The target was a bacterial peptidoglycan-binding protein: MTSRELFDRAIEVVLEHEGDTYTDNPVDRGGPTKFGIAQRWNPDLDVASLTRERAIEVYWERYWRGQRYEFLPEAIAIKVFDLAVNLGNKTAVTCLQRALQASGLRVVIDGILGTETCGAAEQADQKALMAALRSEAAGEYRLRVARSADQIVFQGGWLNRAYA

The starting nanobody, numbered sequentially rather than by an antibody scheme, was: QVQLQESGGGLVQPGGSLRLSCAASGSISGNYLMGWYRQAPGKQRELVAAIYNPRIIYYADSVKGRFTISRDNAKNTVYLQMNSLKPEDTAVYYCTALQVALQEDYWGQGTQVTVSS

Co-folded model of the target and the binder:
Amino acid sequence: MTSRELFDRAIEVVLEHEGDTYTDNPVDRGGPTKFGIAQRWNPDLDVASLTRERAIEVYWERYWRGQRYEFLPEAIAIKVFDLAVNLGNKTAVTCLQRALQASGLRVVIDGILGTETCGAAEQADQKALMAALRSEAAGEYRLRVARSADQIVFQGGWLNRAYA
Amino acid sequence: QVQLQESGGGLVQPGGSLRLSCAASGSISGNYLMGWYRQAPGKQRELVAAIYNPRIIYYADSVKGRFTISRDNAKNTVYLQMNSLKPEDTAVYYCTALQVALQEDYWGQGTQVTVSS
């Protein structure tokens, strides 16, 4: 499976979660957002006018390419990418690394998707790793709410995403 | 970590041209959105031009047709060719490098461009 073929599967999951609603909520740290693409991190785009097709290419070029997701088992790659879209790349990879340790594999928890982390993910029991990864993601969402109580309105949706 | 250093600023008459350069201390051949911002006295910084690759280039409406951004990944350098300069282009120009997936941006110290009327 090519990196693009894996991405095409992963992006369908992401867009199912993100939908097509344009939001400009002042408490959103990323600013105006559509298809999960935030204006703050894409200052050269007109986020409000994004089409689905354009958004897919933004994800490919800016979020997927060069990040080594293609070196993970397919289900793990899709899950980590989906979490990275919402939690950020470093936090999502940290969740994976903690999940690998919980599955009995020794990795450095540095938030970097390197050869050590990818190799461990290939060796891990896939069902146990996915369960641990879902648990780590849920923990991150709960911590976000604990740190900022105004985020409670997102918790239900975030937990559904973590356990999906 | 990327360090950016701008050069090529200066004083120029209206209608003149300048070419700004931005040298990077590390490879920018990765997935960086390279950009130029400017800030005039008393105004907020504004994005003037950005380049991801030769097919993905942004210009602010106020500079379209007059400014050209380019990058040379082999030299780790980004350029801003500024033609038909106007007094309202007077500002400090900052080079930026943004790793979008990692939400990390780096900024140069800035270079002064002054267009005297």

All structures and outcomes described here were computed predictions, and no affinity was measured.

The variant N53S/Q99Y was predicted to improve binding over the starting design. In CDR3, Q99 had lacked a stable partner, whereas Y99 hydrogen-bonded to target Q67. In CDR2, S53 gave up only a marginal contact with target E61. The new bond was a plausible source of the gain, although neither change was tested alone. This variant became the incumbent.

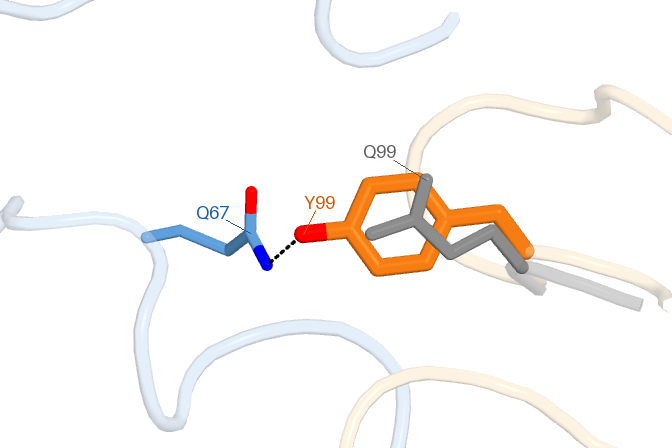
Q99Y beside target Q67, with the old side chain in gray, the new one in orange and target residues in blue. Throughout, dashed lines are the polar contacts of just the one model drawn; the text goes by what most predictions agree on, which may be fewer bonds.

Y52W/L98F/Y99D was predicted to weaken binding relative to the incumbent. W52 in CDR2 still lay against target E61 and R62, but in CDR3, F98 lost the leucine's contact with target W41 and D99 lost the bond to target Q67. Binder A101 also moved from target R62, Y63 and Q67 to N89, suggesting a less favorably seated loop. The changes were dropped.

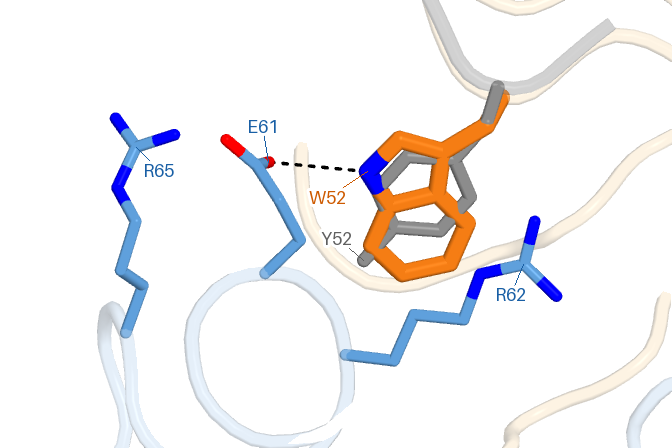
Y52W with target E61, R62 and R65.

For L33K/A101D/E104Y, the predicted effect was strongly negative. No reliable binding pose emerged, so new contacts could not be assigned. In the incumbent, L33 of CDR1 rested on target P43 and D44, and A101 sat against target Y63 and Q67. Burying a charge at either site may have been costly.

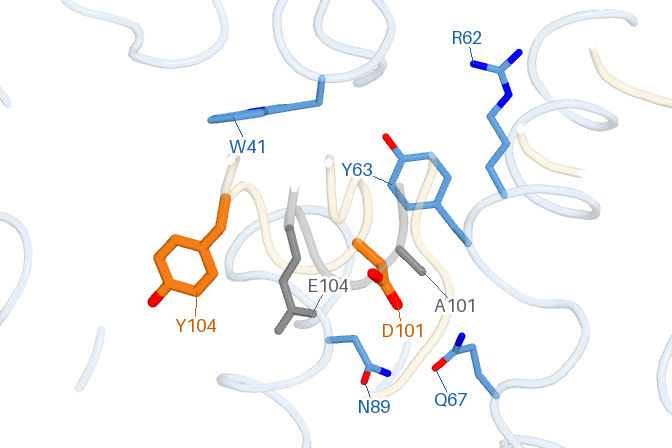
A101D and E104Y with target W41, R62, Y63, Q67 and N89.

L33W/A101H was predicted to be deleterious. W33 added a hydrogen bond to the backbone of target W41, and H101 bonded to target Q67 and N89 while leaving R62 and Y63. Meanwhile, binder Y52 and Y99 lost their hydrogen bonds to the target. The larger side chains appeared to make their contacts at the expense of existing ones.

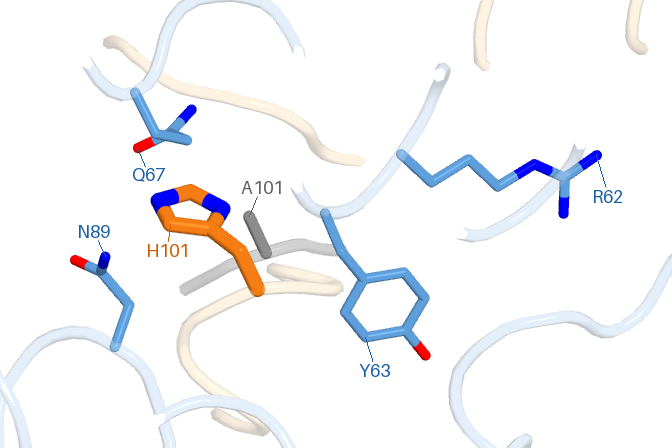
A101H with target R62, Y63, Q67 and N89.

The CDR3 pair Y99L/L102P was predicted to impair binding severely. Leucine could not replace the tyrosine's hydrogen bond to target Q67, and P102 only grazed target N89, where L102 had packed. The nanobody shifted, and its A101 lost the backbone bond to target R62. Proline may have constrained this part of the loop unfavorably.

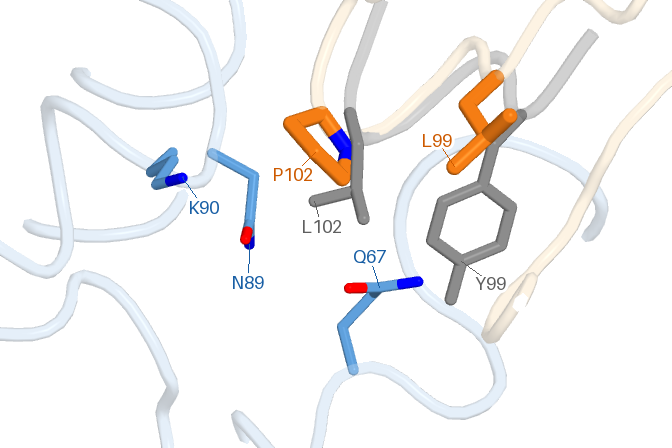
Y99L and L102P with target Q67, N89 and K90.

Y58I/A101F was predicted to be very harmful. The complex could not be modelled with confidence, leaving only the old contacts as a guide. Y58 in CDR2 had covered target D44, while A101 had lain close enough to target R62 for a bond between backbones, an approach that a phenyl ring might obstruct.

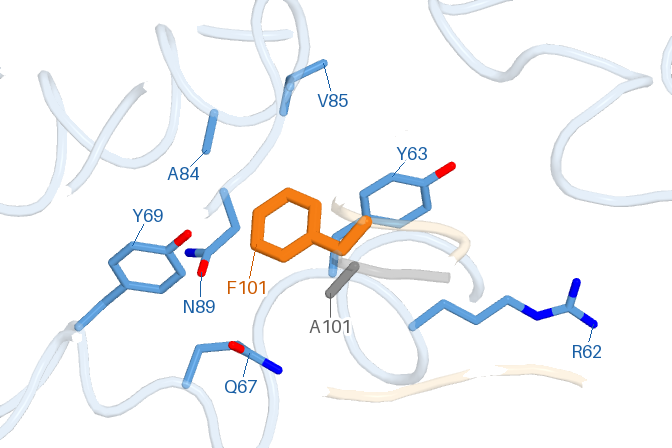
A101F amid target residues including R62, Y63, Q67 and N89.

L33R/L102I/E104Y was predicted to weaken binding greatly. This variant also lacked a dependable pose. It replaced leucines that had packed against target P43 and D44 (binder L33) and target N89 (binder L102). It shared both E104Y and a positive charge at position 33 with L33K/A101D/E104Y, so their effects could not be separated.

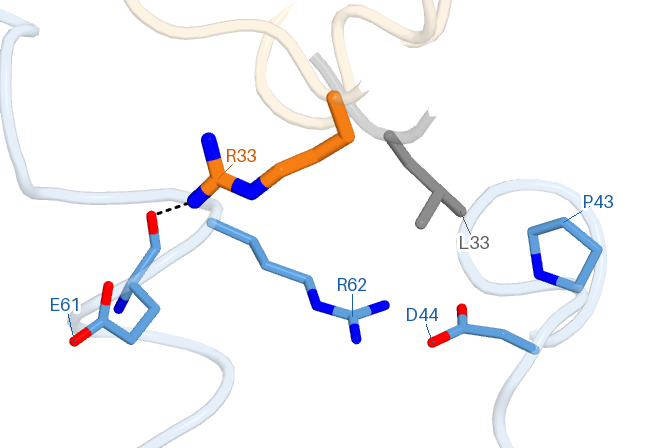
L33R with target P43, D44, E61 and R62.

The CDR2 pair Y52F/I56S was predicted to be beneficial. F52 kept the ring against target E61 and R62, though it gave up the hydrogen bond to the E61 backbone. Where I56 had only brushed the target, S56 hydrogen-bonded to target R54 and R62. A small hydroxyl group probably suited this charged patch better than a branched hydrocarbon. Both changes were carried forward.

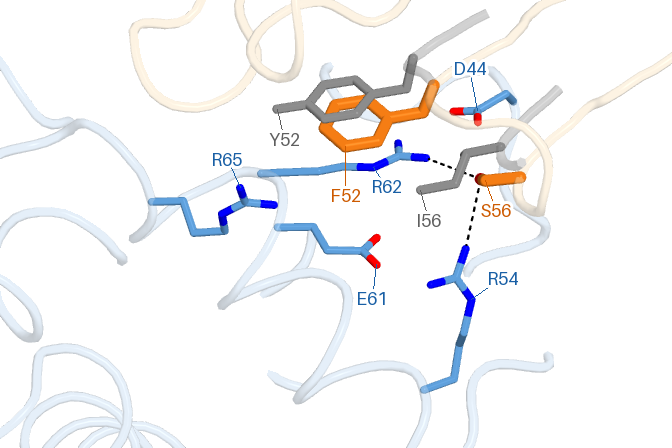
Y52F and I56S with target D44, R54, E61, R62 and R65.

In CDR3, L98I/V100P/Q103K was predicted to strengthen binding. I98 preserved the packing against target W41 and P43, and P100 added target W41 and N42 to the valine's contacts with R62 and Y63. K103 retained the glutamine's contact with target W41, reached N86 and G88, and hydrogen-bonded to the backbone of V85 and N86. These two target residues lay near the end of a helix, where exposed carbonyls can welcome a lysine. Binder N31 also gained hydrogen bonds, while Y99 lost its bond to target Q67 and A101 its bond to target R62. All three changes entered the incumbent, with their individual contributions unresolved.

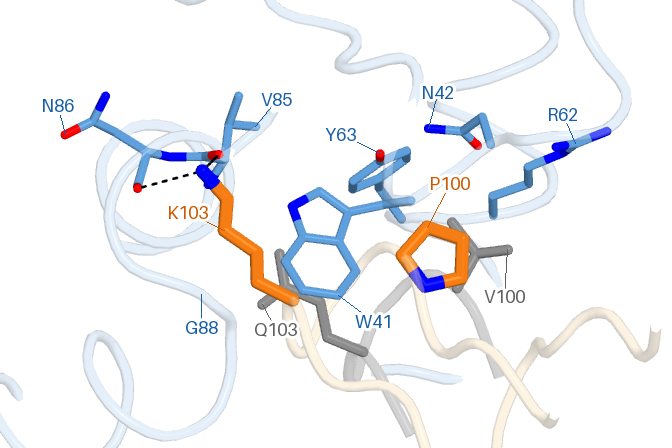
V100P and Q103K with target W41, N42, R62, Y63, V85, N86 and G88.

The predicted effect of A50V/F52S/P100F was negative. In CDR2, V50 made poorer contact with target P43 and D44 than alanine had, and S52 lost the ring's packing against target E61 and R62. F100 kept target R62 and Y63 but not W41 or N42. Thinner packing at all three sites offered a likely explanation.

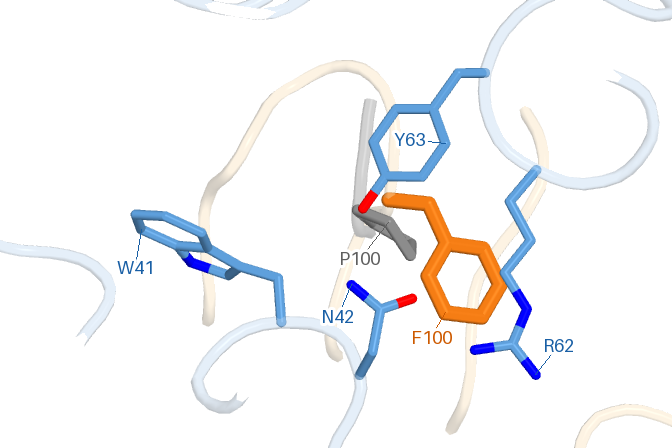
P100F with target W41, N42, R62 and Y63.

S56E/P100Y/K103R was predicted to be highly deleterious. E56 exchanged the serine's hydrogen bonds, by then to target D44 and R62, for salt bridges with R54 and R62, and Y100 kept the proline's partners. R103 retained the backbone bonds but came near target R144, a possible source of repulsion, and binder N31 lost contacts. The otherwise favorable interactions did not account well for so large a decline.

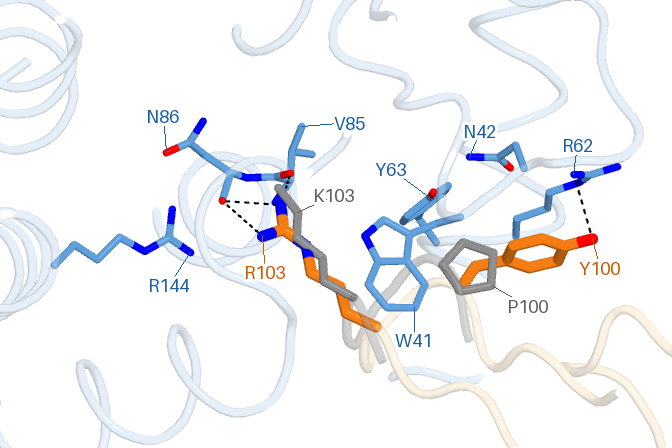
P100Y and K103R with target residues including W41, R62, V85, N86 and R144.

N31R/Y58V/D105W was predicted to impair binding. N31 in CDR1 had hydrogen-bonded to the backbone of target E61 and R65; arginine instead formed a salt bridge with E61 but approached the like-charged R65. V58 still touched target D44, and W105 in CDR3 gained a bond to the backbone of target R40. These contacts apparently did not offset the loss of the asparagine's bonds and of packing by binder L47 and A50.

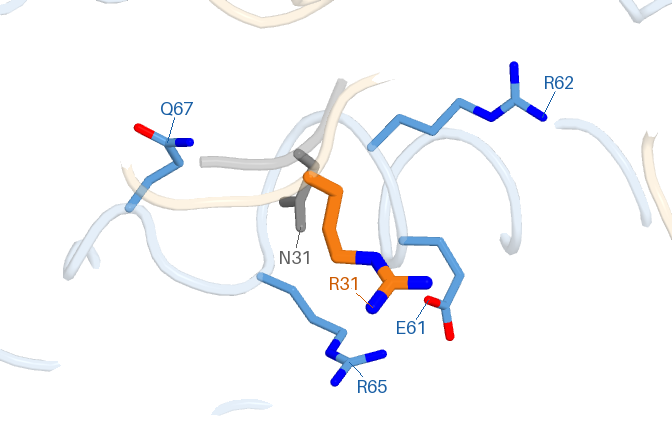
N31R with target E61, R62, R65 and Q67.

With A50H/E104L, the predicted effect was sharply negative. H50 kept target P43 but lost D44, whereas binder position 104 remained on the fringe of target W41. Binder N31 lost its hold on target E61, R62 and R65, suggesting that added bulk at position 50 could have disturbed the neighboring loop.

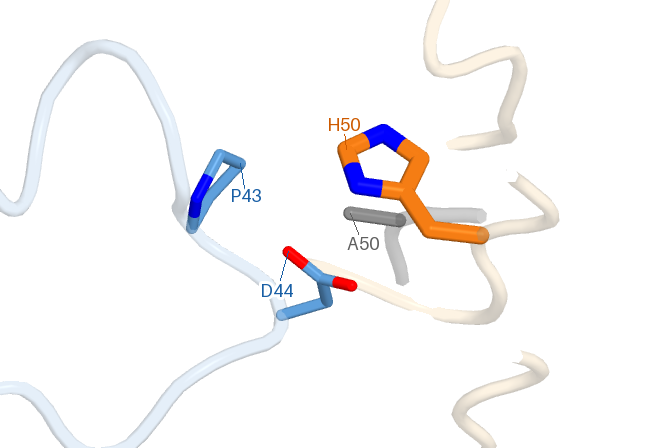
A50H with target P43 and D44.

S56F/Y58L was predicted to be harmful. F56 traded the serine's hydrogen bonds for packing against target L45, R54 and E61, while L58 stayed on target D44. Binder N31 again lost its bonds to the target backbone. Extra nonpolar contact seemed a poor substitute for these polar interactions.

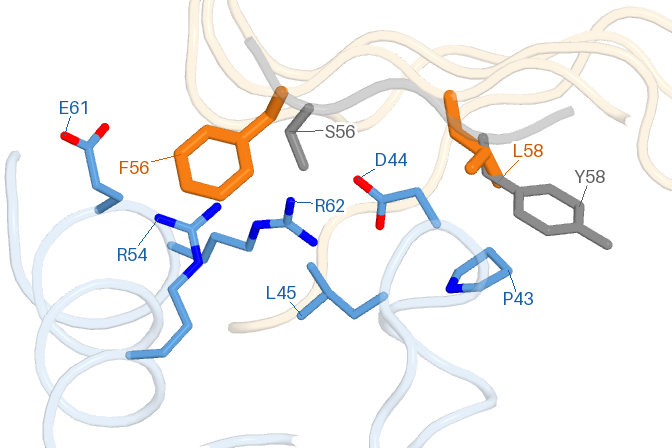
S56F and Y58L with target P43, D44, L45, R54, E61 and R62.

I98G/E104D was predicted to weaken binding. Glycine removed the side chain that had rested on target W41 and P43, and binder L102 lost contact with target N89. Because D104 remained as peripheral as the glutamate, lost packing and added flexibility at position 98 were the likelier causes.

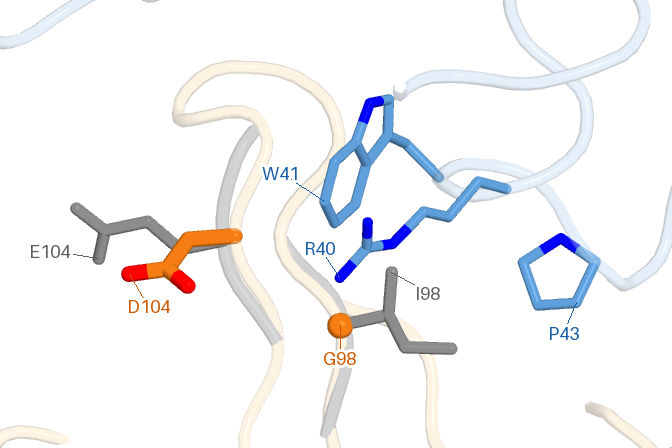
I98G and E104D with target R40, W41 and P43.

L33R/F52D was predicted to impair binding markedly. R33 turned the leucine's contact with target D44 into a salt bridge, but also lay against the positively charged target R62. D52 found no lasting partner in place of the ring's contacts with target E61 and R62, and binder A50 and S56 lost their contacts with target D44. Added charges seemed ill suited to this mixed acidic and basic surface.

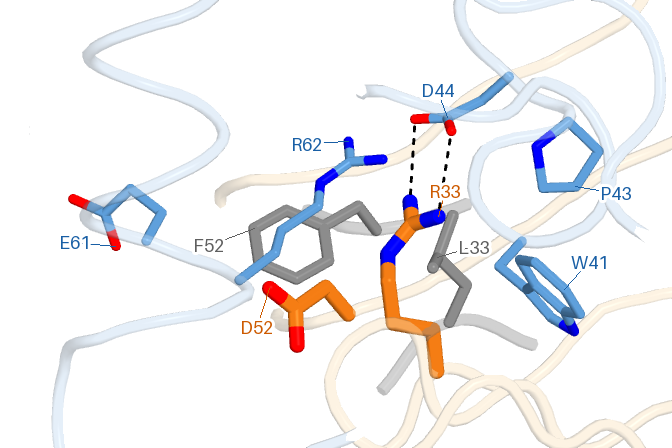
L33R and F52D with target W41, P43, D44, E61 and R62.

L33M/A50D was predicted to be strongly deleterious. M33 touched target P43 as well as D44, but D50 scarcely reached either, and binder P100 lost target N42. Placing a carboxylate near target D44, where alanine had fitted closely, was the more probable cause. The incumbent was retained.

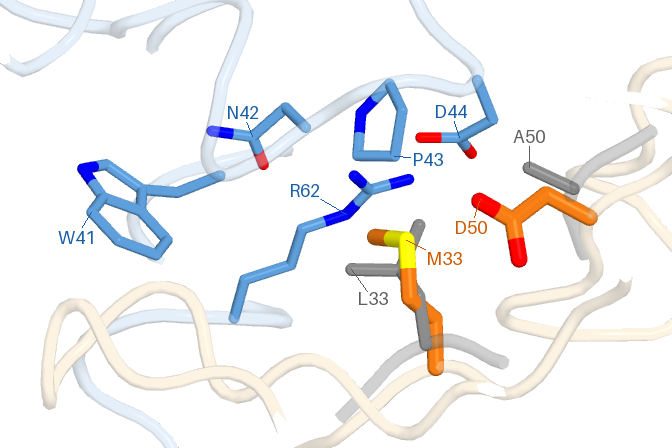
L33M and A50D with target W41, N42, P43, D44 and R62.

The best design overall carried Y52F/N53S/I56S/L98I/Q99Y/V100P/Q103K, which together were predicted to improve binding greatly over the start, with a confidently modelled interface. Its sequence was: QVQLQESGGGLVQPGGSLRLSCAASGSISGNYLMGWYRQAPGKQRELVAAIFSPRSIYYADSVKGRFTISRDNAKNTVYLQMNSLKPEDTAVYYCTAIYPALKEDYWGQGTQVTVSS

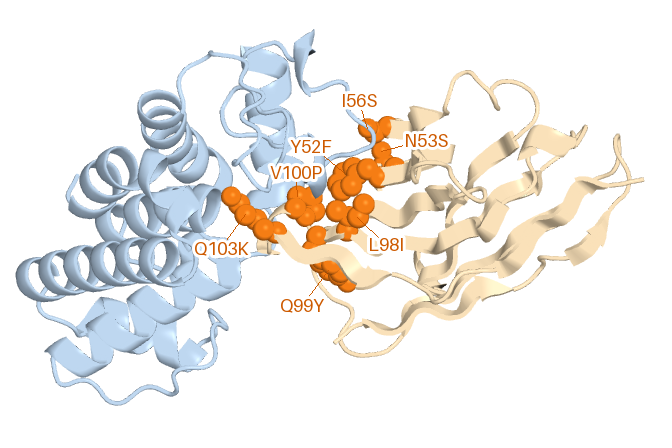
The final complex, with the target in pale blue, the binder in pale orange and side chains that differ from the start as orange spheres.

Taken together, the predictions favored a CDR3 fitted around target W41: an aliphatic residue at binder position 98, a compact proline at 100, alanine at 101, leucine at 102 against target N89, and a lysine at 103 reaching the backbone of target V85 and N86. Y99 was retained, but its bond to target Q67 did not persist. Elsewhere, binder L33, L47, a small A50 and Y58 covered target P43 and D44. The charged surface around target E61 and R62 was best matched by a phenyl ring at binder position 52 and small, neutral hydrogen-bonding residues at 31 and 56.

The predictions disfavored variants with charge at binder positions 33, 50 or 52, larger residues at 50, 100 or 101, lost packing at 52 or 98, or an arginine near target R62, R65 or R144. Because every variant combined changes, these preferences remained inferences, and a new salt bridge or hydrogen bond was often insufficient when established contacts were lost alongside it.